# Designing a minibinder against a DUF6664 domain-containing protein

The target is a bacterial DUF6664 domain-containing protein.

Target sequence: MSGAFRFETFVDTHSNIFNEYLSSVIANLSKKNEEYKDIQDKIESLYQQYPKVLGVFDTEQAAELTKEECAAVIKVMELKNRLTDMEMQSVYFRGCYDSVGYLKKAGIL

Starting binder sequence: SLLGGRITREIAERIIEEYVGLGMNEEPARSIVMSLFEEYQREVSLLSKAIKDPEVLDYLIRLAEKRFYRKVAWQNAAEGFLDNIERRVRENN

Predicted starting complex, target first:
């Protein structure tokens, strides 16, 4: 068998391209998904209202937080997790979509 | 639960072993998993410095753990899917 094919993952072969791919998916969410943008805006609003909360995630400075600031940290973490769920779902669907292109180039579709 | 409350280096190493067992090369698998593990550790460290209430801190650490596992699961699924398609393409040539 000429040119024996070594089994490789997408990341094995194109790690820098994969990171650009992921960044492109996330950037598209910011532009075209209203819920994703609303969640980003909510996080930014919390940081503007509670600057110490931004300090928790942005710096390594220890700070005493009021109960209200702690509630804001909780909300920011919950919103970040929702953003991650949306990002990962979009990466998956984009992979499914791009696979159609691979199959067409190979002549299977 | 408290058993799901902490991601250790041993857990990260076991995940790497699982990816390699599924056909992924070790260096990419290690790079991805260790990057996610380091992100988790950094976030836990930041939260631990800022949050004094142990019940609140425990909840926040569990949120960080959920995010780690979510990213690991989806990245593995995406890579496996693309690799399977590429293999099928080569088999049909």
């Amino acid at each position: 068998m000429s040119g024996a094919f070594r089994f490789e993952t997408f990341v094995d072969t194109h790690s820098n391209i994969f990171n650009e791919y992921l960044s492109s998916v996330i950037a598209n969410l910011s532009k075209k998904n209203e819920e994703y943008k609303d969640i980003q805006d909510k996080i930014e609003s919390l940081y503007q209202q509670y600057p110490k909360v931004l300090g928790v995630f942005d710096t390594e400075q220890a700070a005493e937080l009021t109960k209200e600031e702690c509630a804001a940290v909780i909300k920011v973490m919950e919103l970040k997790n929702r953003l991650t769920d949306m990002e990962m779902q979009s990466v998956y669907f984009r992979g499914c979509y791009d696979s159609v292109g691979y199959l067409k180039k190979a002549g299977i579709l | 639960s408290l058993l799901g409350g902490r991601i250790t280096r041993e857990i990260a190493e076991r995940i790497i072993e699982e990816y390699v067992g599924l056909g992924m090369n070790e260096e990419p698998a290690r790079s991805i998993v260790m990057s996610l593990f380091e992100e988790y550790q950094r976030e836990v460290s930041l939260l631990s410095k800022a949050i004094k209430d142990p019940e609140v801190l425990d909840y926040l650490i569990r949120l960080a753990e959920k995010r780690f596992y979510r990213k690991v699961a989806w990245q593995n699924a995406a890579e496996g899917f693309l690799d399977n398609i590429e293999r099928r393409v080569r088999e049909n040539n």

All structures and binding effects here are model predictions, and experiments might show something different.

1. What does Ile32Val/Arg90Asn do to the starting binder, in which neither residue has a steady contact with the target? Predicted binding is essentially unchanged, so the start remains the incumbent, the best design so far. Val32 only grazes target Val11, as Asn90 does target Phe7, probably too lightly to matter.

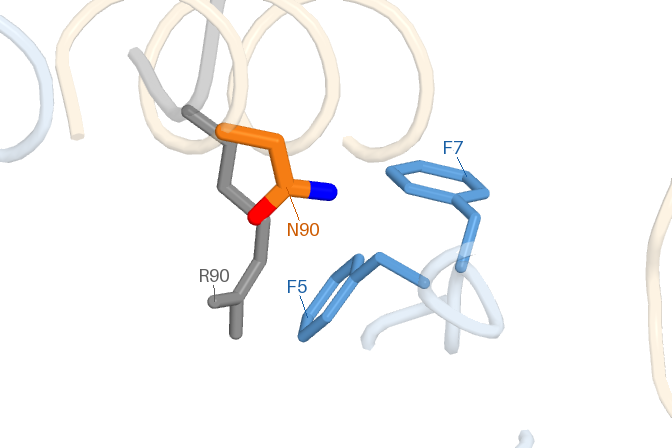
Arg90Asn is shown near target Phe5 and Phe7, with the old side chain gray, the new one orange and target residues blue. In every panel, a dashed line is a polar contact in that particular model; the text goes by what most predictions agree on, which may be fewer bonds.

2. Lys71, in the binder's third helix, lies against target Thr84 and Met88; how does Lys71Asn fare? It scores below the incumbent and is dropped. Asn71 just reaches Thr84 and loses Met88. This suggests that lysine's long hydrocarbon stem supplies packing that a short, polar side chain cannot.

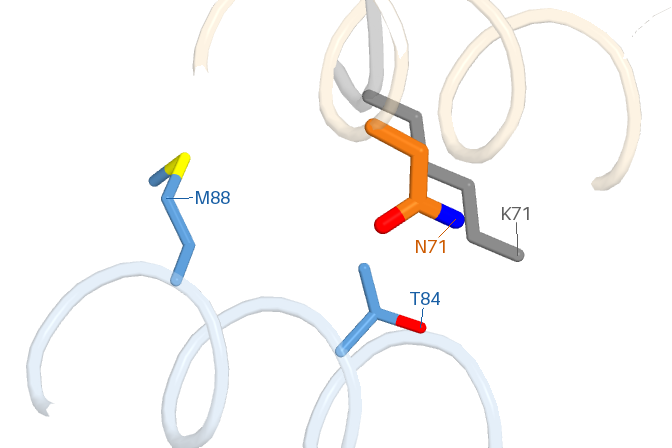
Lys71Asn is shown with target Thr84 and Met88.

3. What follows from Ala50His/Glu86Gln, given that Ala50 in the second helix touches target Val56 and Glu86 in the third has no steady partner? Predicted binding is improved, and both mutations are carried forward. His50 keeps Val56, adds target Ala62 and hydrogen-bonds to the backbone of target Thr59, while Gln86 meets target Phe7. A better grip on the target's loop may contribute, but this step cannot divide the credit between the mutations.

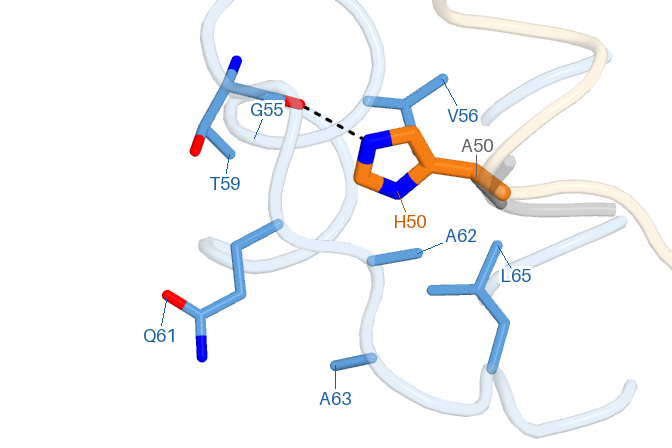
Ala50His is shown among target residues including Val56, Thr59 and Ala62.

4. In the third helix, Arg67 hydrogen-bonds to target Asn81 and lies against it and Thr84, while Leu82 touches target Tyr102. What is the effect of Arg67Thr/Leu82Val? The pair is predicted to impair binding and is set aside. Thr67 keeps the hydrogen bond but loses the packing, and Val82 touches target Thr9 and Tyr102. Other binder residues lose target Val73, Cys96 and Ser99, so either shorter side chain may loosen the helix's fit.

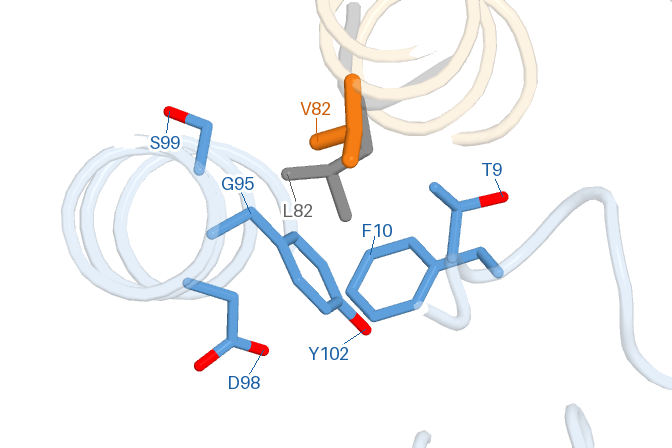
Leu82Val appears with target residues including Thr9, Ser99 and Tyr102.

5. Does Lys52Arg matter, at a binder loop position that only brushes target Glu64? It scores level with the incumbent and is not kept. Arg52 forms a salt bridge with Glu64, but an ion pair at the rim of an interface competes with water, which may cancel the benefit.

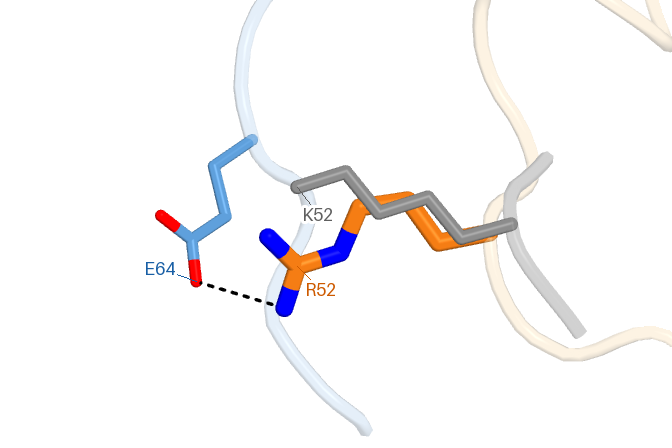
Lys52Arg is drawn beside target Glu64.

6. Pro28 in the second helix and Glu79 in the third both touch target Val11; what happens with Pro28Leu/Glu79Ala? The variant is predicted to bind more tightly and becomes the incumbent. Both new residues contact target Phe10, and Ala79 also meets target Phe18. Nonpolar side chains plausibly suit this aromatic patch better than a charged one, and losing proline may help the helix, though neither mutation is tested alone.

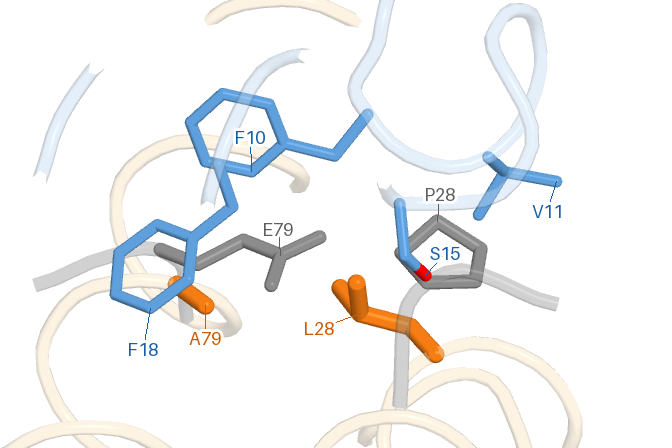
Pro28Leu/Glu79Ala is shown with target Phe10, Val11, Ser15 and Phe18.

7. Binder Leu46 rests on target Phe57 and Glu60, while binder Gln86 touches target Thr9 and hydrogen-bonds to Tyr102 and the Phe10 backbone. How does Leu46Gly/Gln86Tyr compare? Predicted binding is reduced, and the incumbent stays. Gly46 only skims target Val56, and Tyr86 trades the hydrogen bonds for contact with target Thr13, His14 and Ile17. The cost could come from lost packing, lost hydrogen bonds or glycine's tendency to destabilize helices.

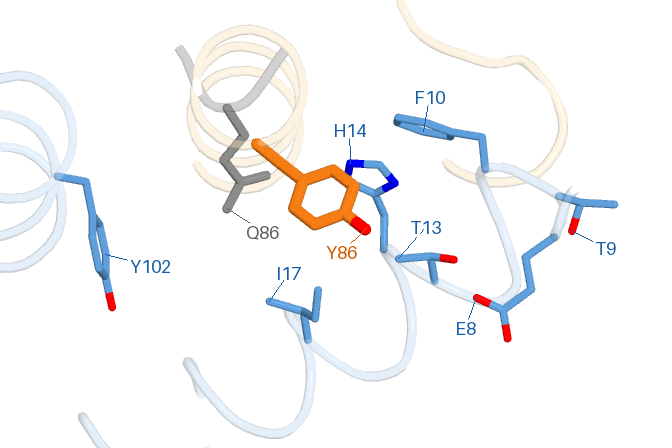
Gln86Tyr appears among target residues including Phe10, Thr13, His14, Ile17 and Tyr102.

8. What about Leu60Val, which shortens a third-helix residue seated on target Val73, Ile74 and Met77? Predicted binding is about the same, and leucine stays. Val60 loses Val73 but holds the other two, apparently enough to cover this hydrophobic patch.

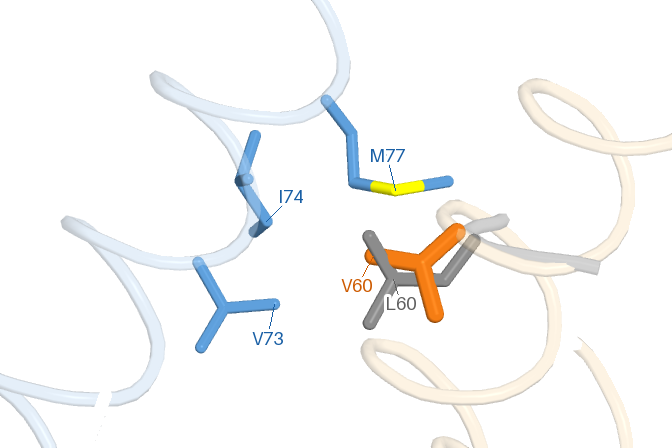
Leu60Val is drawn with target Val73, Ile74 and Met77.

9. In the third helix, Arg70 forms a salt bridge with target Asp85, and Asp83 lies against target Phe10 and Val11, hydrogen-bonding to their backbone. Where does Arg70Thr/Asp83Gln rank? It scores alongside the incumbent and is not adopted. Thr70 contacts target Thr84 and Met88, while Gln83 hardly reaches Val11. New packing may offset the lost polar contacts, or those contacts may be worth little.

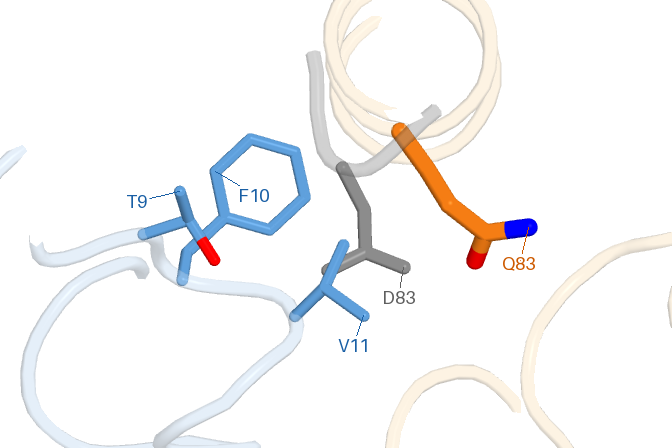
Asp83Gln is shown near target Thr9, Phe10 and Val11.

10. Gln75, in the third helix, fits against target Phe18, Leu22 and Met88; what does Gln75His do? The variant is predicted to bind more weakly and is dropped. His75 retains Phe18 and Met88 but loses Leu22. A rigid ring probably fits this space less well than flexible glutamine.

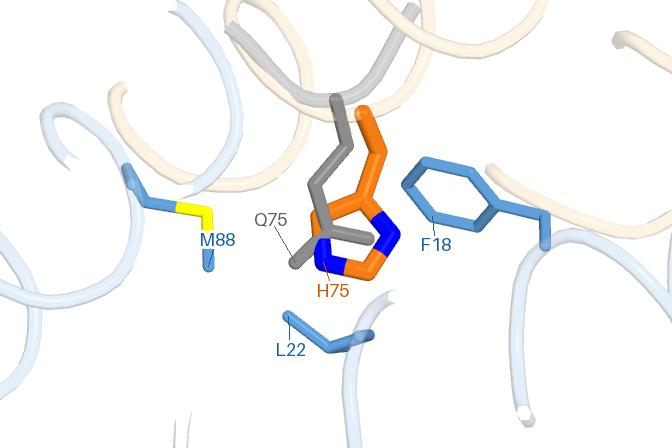
Gln75His is shown with target Phe18, Leu22 and Met88.

11. Binder Leu63 lies on target Met77 and hydrogen-bonds through its backbone to target Asn81, while its neighbor Ala64 grazes Met77. What comes of Leu63Asn/Ala64Met? The pair scores below the incumbent, which stays. Asn63 bonds to Asn81 and Met64 takes up contact with Met77, but binder Glu43 loses Met77 and binder Arg67 loses Asn81. Either a polar residue on this nonpolar surface or the added bulk beside it could disturb the fit.

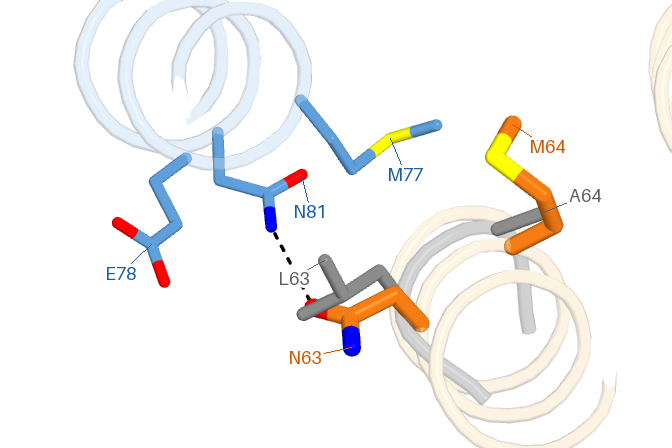
Leu63Asn/Ala64Met appears with target Met77, Glu78 and Asn81.

12. Binder His50 hydrogen-bonds to the target backbone at Gly55 and Thr59 and touches Val56 and Ala62. Binder Arg67 runs along target Lys80, Asn81 and Thr84, bonding to Asn81. How does His50Leu/Arg67Asn fare? Predicted binding is greatly reduced, and neither mutation is kept. Leu50 contacts target Val56, Leu65 and Val73, and Asn67 still touches Asn81 and Thr84, but both positions lose their hydrogen bonds. The salt bridge from binder Lys49 to target Glu60 also goes. Nonpolar contact seems a poor substitute here, though each mutation's share is unknown.

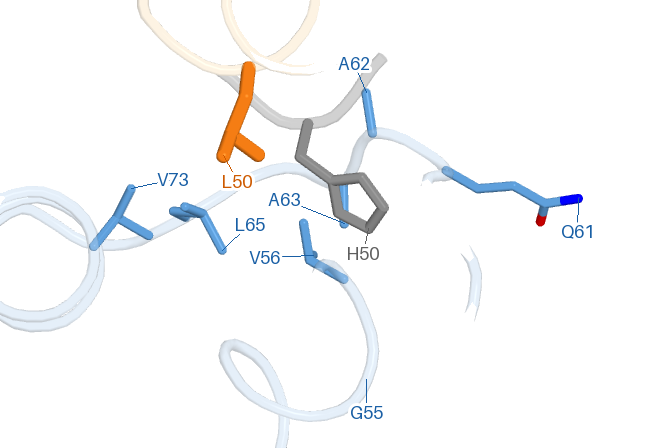
His50Leu is drawn among target residues including Gly55, Val56, Leu65 and Val73.

13. In the second helix, Glu27 hydrogen-bonds to target His14 and Leu28 touches target Phe10; what is the result of Glu27Leu/Leu28Met? Predicted binding is effectively unchanged, so the incumbent stands. Leu27 has no steady partner, while Met28 covers Phe10 and target Val11. The loss and gain may balance, or both may be minor.

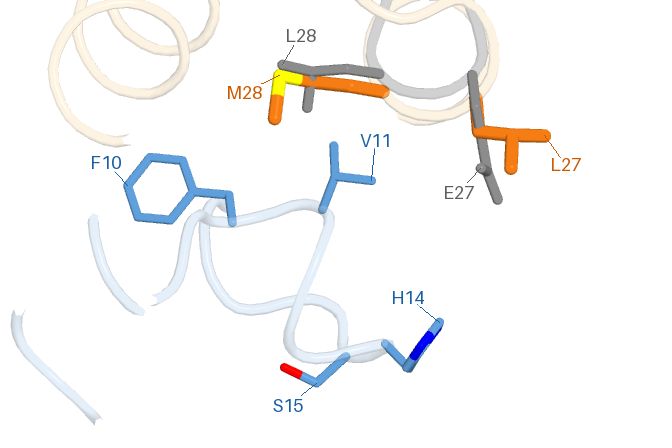
Glu27Leu/Leu28Met is shown with target Phe10, Val11, His14 and Ser15.

14. What does Ser31His change, at a second-helix position resting on target Ser15? The variant scores about even with the incumbent and is not kept. His31 holds Ser15 and adds a hydrogen bond to target Asn19. Binder His50 and Gln86 each lose a bond to the target backbone, which may offset the gain.

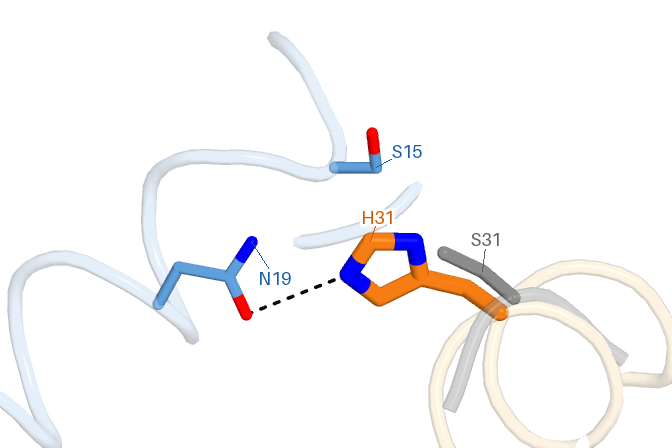
Ser31His is drawn beside target Ser15 and Asn19.

15. How does Gln75Lys fare where the binder's glutamine contacts target Phe18, Leu22 and Met88? It is predicted to impair binding, so glutamine stays. Lys75 only brushes Phe18 and Leu22 and loses Met88. Like histidine, it makes fewer of glutamine's contacts, which points to fit as the shared problem, and its charge may be a further cost in these nonpolar surroundings.

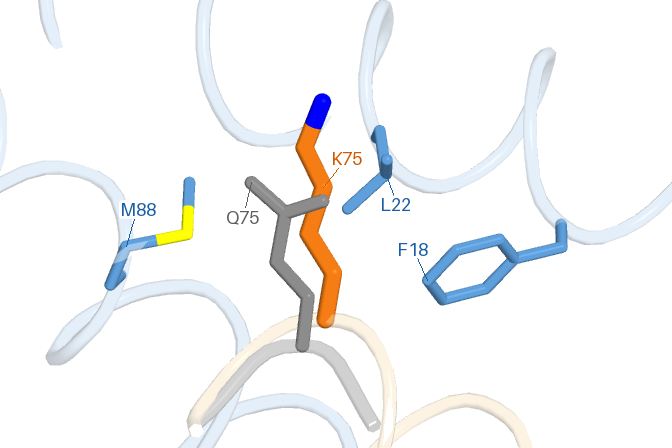
Gln75Lys appears with target Phe18, Leu22 and Met88.

16. Ile85, in the third helix, sits against target Ser99; what happens with Ile85Ala? The mutation is predicted to improve binding and is carried forward. Ala85 touches both Ser99 and target Leu103. Binder Ala77 gains target Tyr92 and binder Ala78 gains target Phe18, although some other contacts lapse. A small, helix-favoring residue may let the helix settle better against the target.

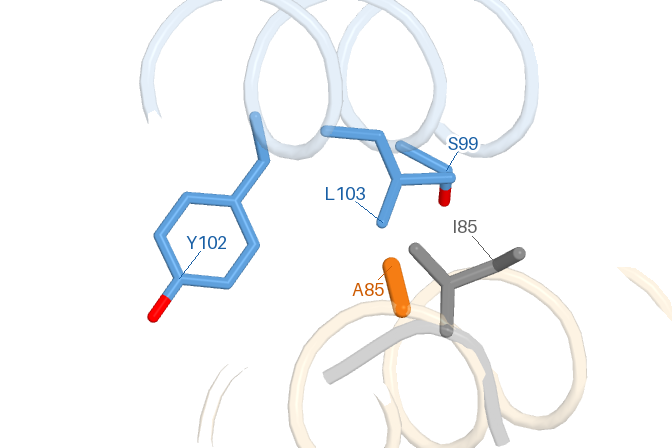
Ile85Ala is shown with target Ser99, Tyr102 and Leu103.

The best design in the series is that of step 16, which carries Pro28Leu/Ala50His/Glu79Ala/Ile85Ala/Glu86Gln. It scores far above the start, and its interface is predicted with confidence.

Final binder sequence: SLLGGRITREIAERIIEEYVGLGMNEELARSIVMSLFEEYQREVSLLSKHIKDPEVLDYLIRLAEKRFYRKVAWQNAAAGFLDNAQRRVRENN

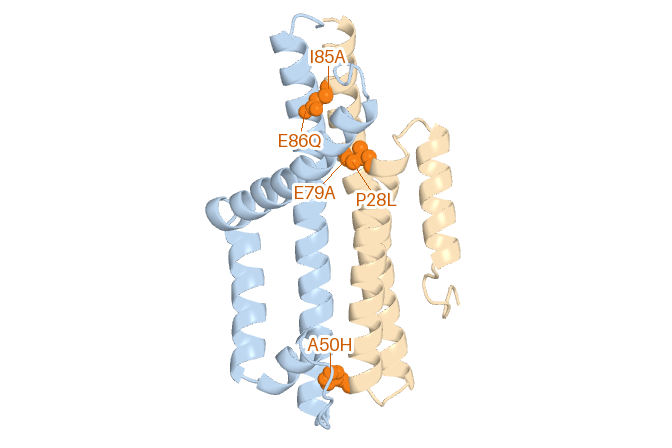
The whole final complex is shown with the target pale blue, the binder pale orange and the side chains that differ from the start as orange spheres.

The predictions favor a long third helix that presents mostly nonpolar surface to the target. Binder Val56, Tyr59, Leu60 and Leu63 cover the patch around target Ile74 and Met77, with valine tolerated at position 60. Binder Trp74, Phe81 and Leu82 cover the stretch from target Met88 to Ser99, although positions 74 and 81 are never varied. Single mutations give the clearest guidance: long lysine over asparagine at 71, glutamine over histidine or lysine at 75, and small alanine over isoleucine at 85.

Less certainly, since the evidence comes from paired mutations, the predictions favor histidine at binder position 50 to hydrogen-bond to the target's loop, nonpolar residues at 28 and 79, and glutamine at 86. They also favor keeping Leu46, Leu63 and Arg67, and avoiding replacements that give up their packing. An extra salt bridge at position 52 or hydrogen bond at 31 brings no predicted gain, so a close fit along the main interface appears to matter more than added polar contacts at its edges.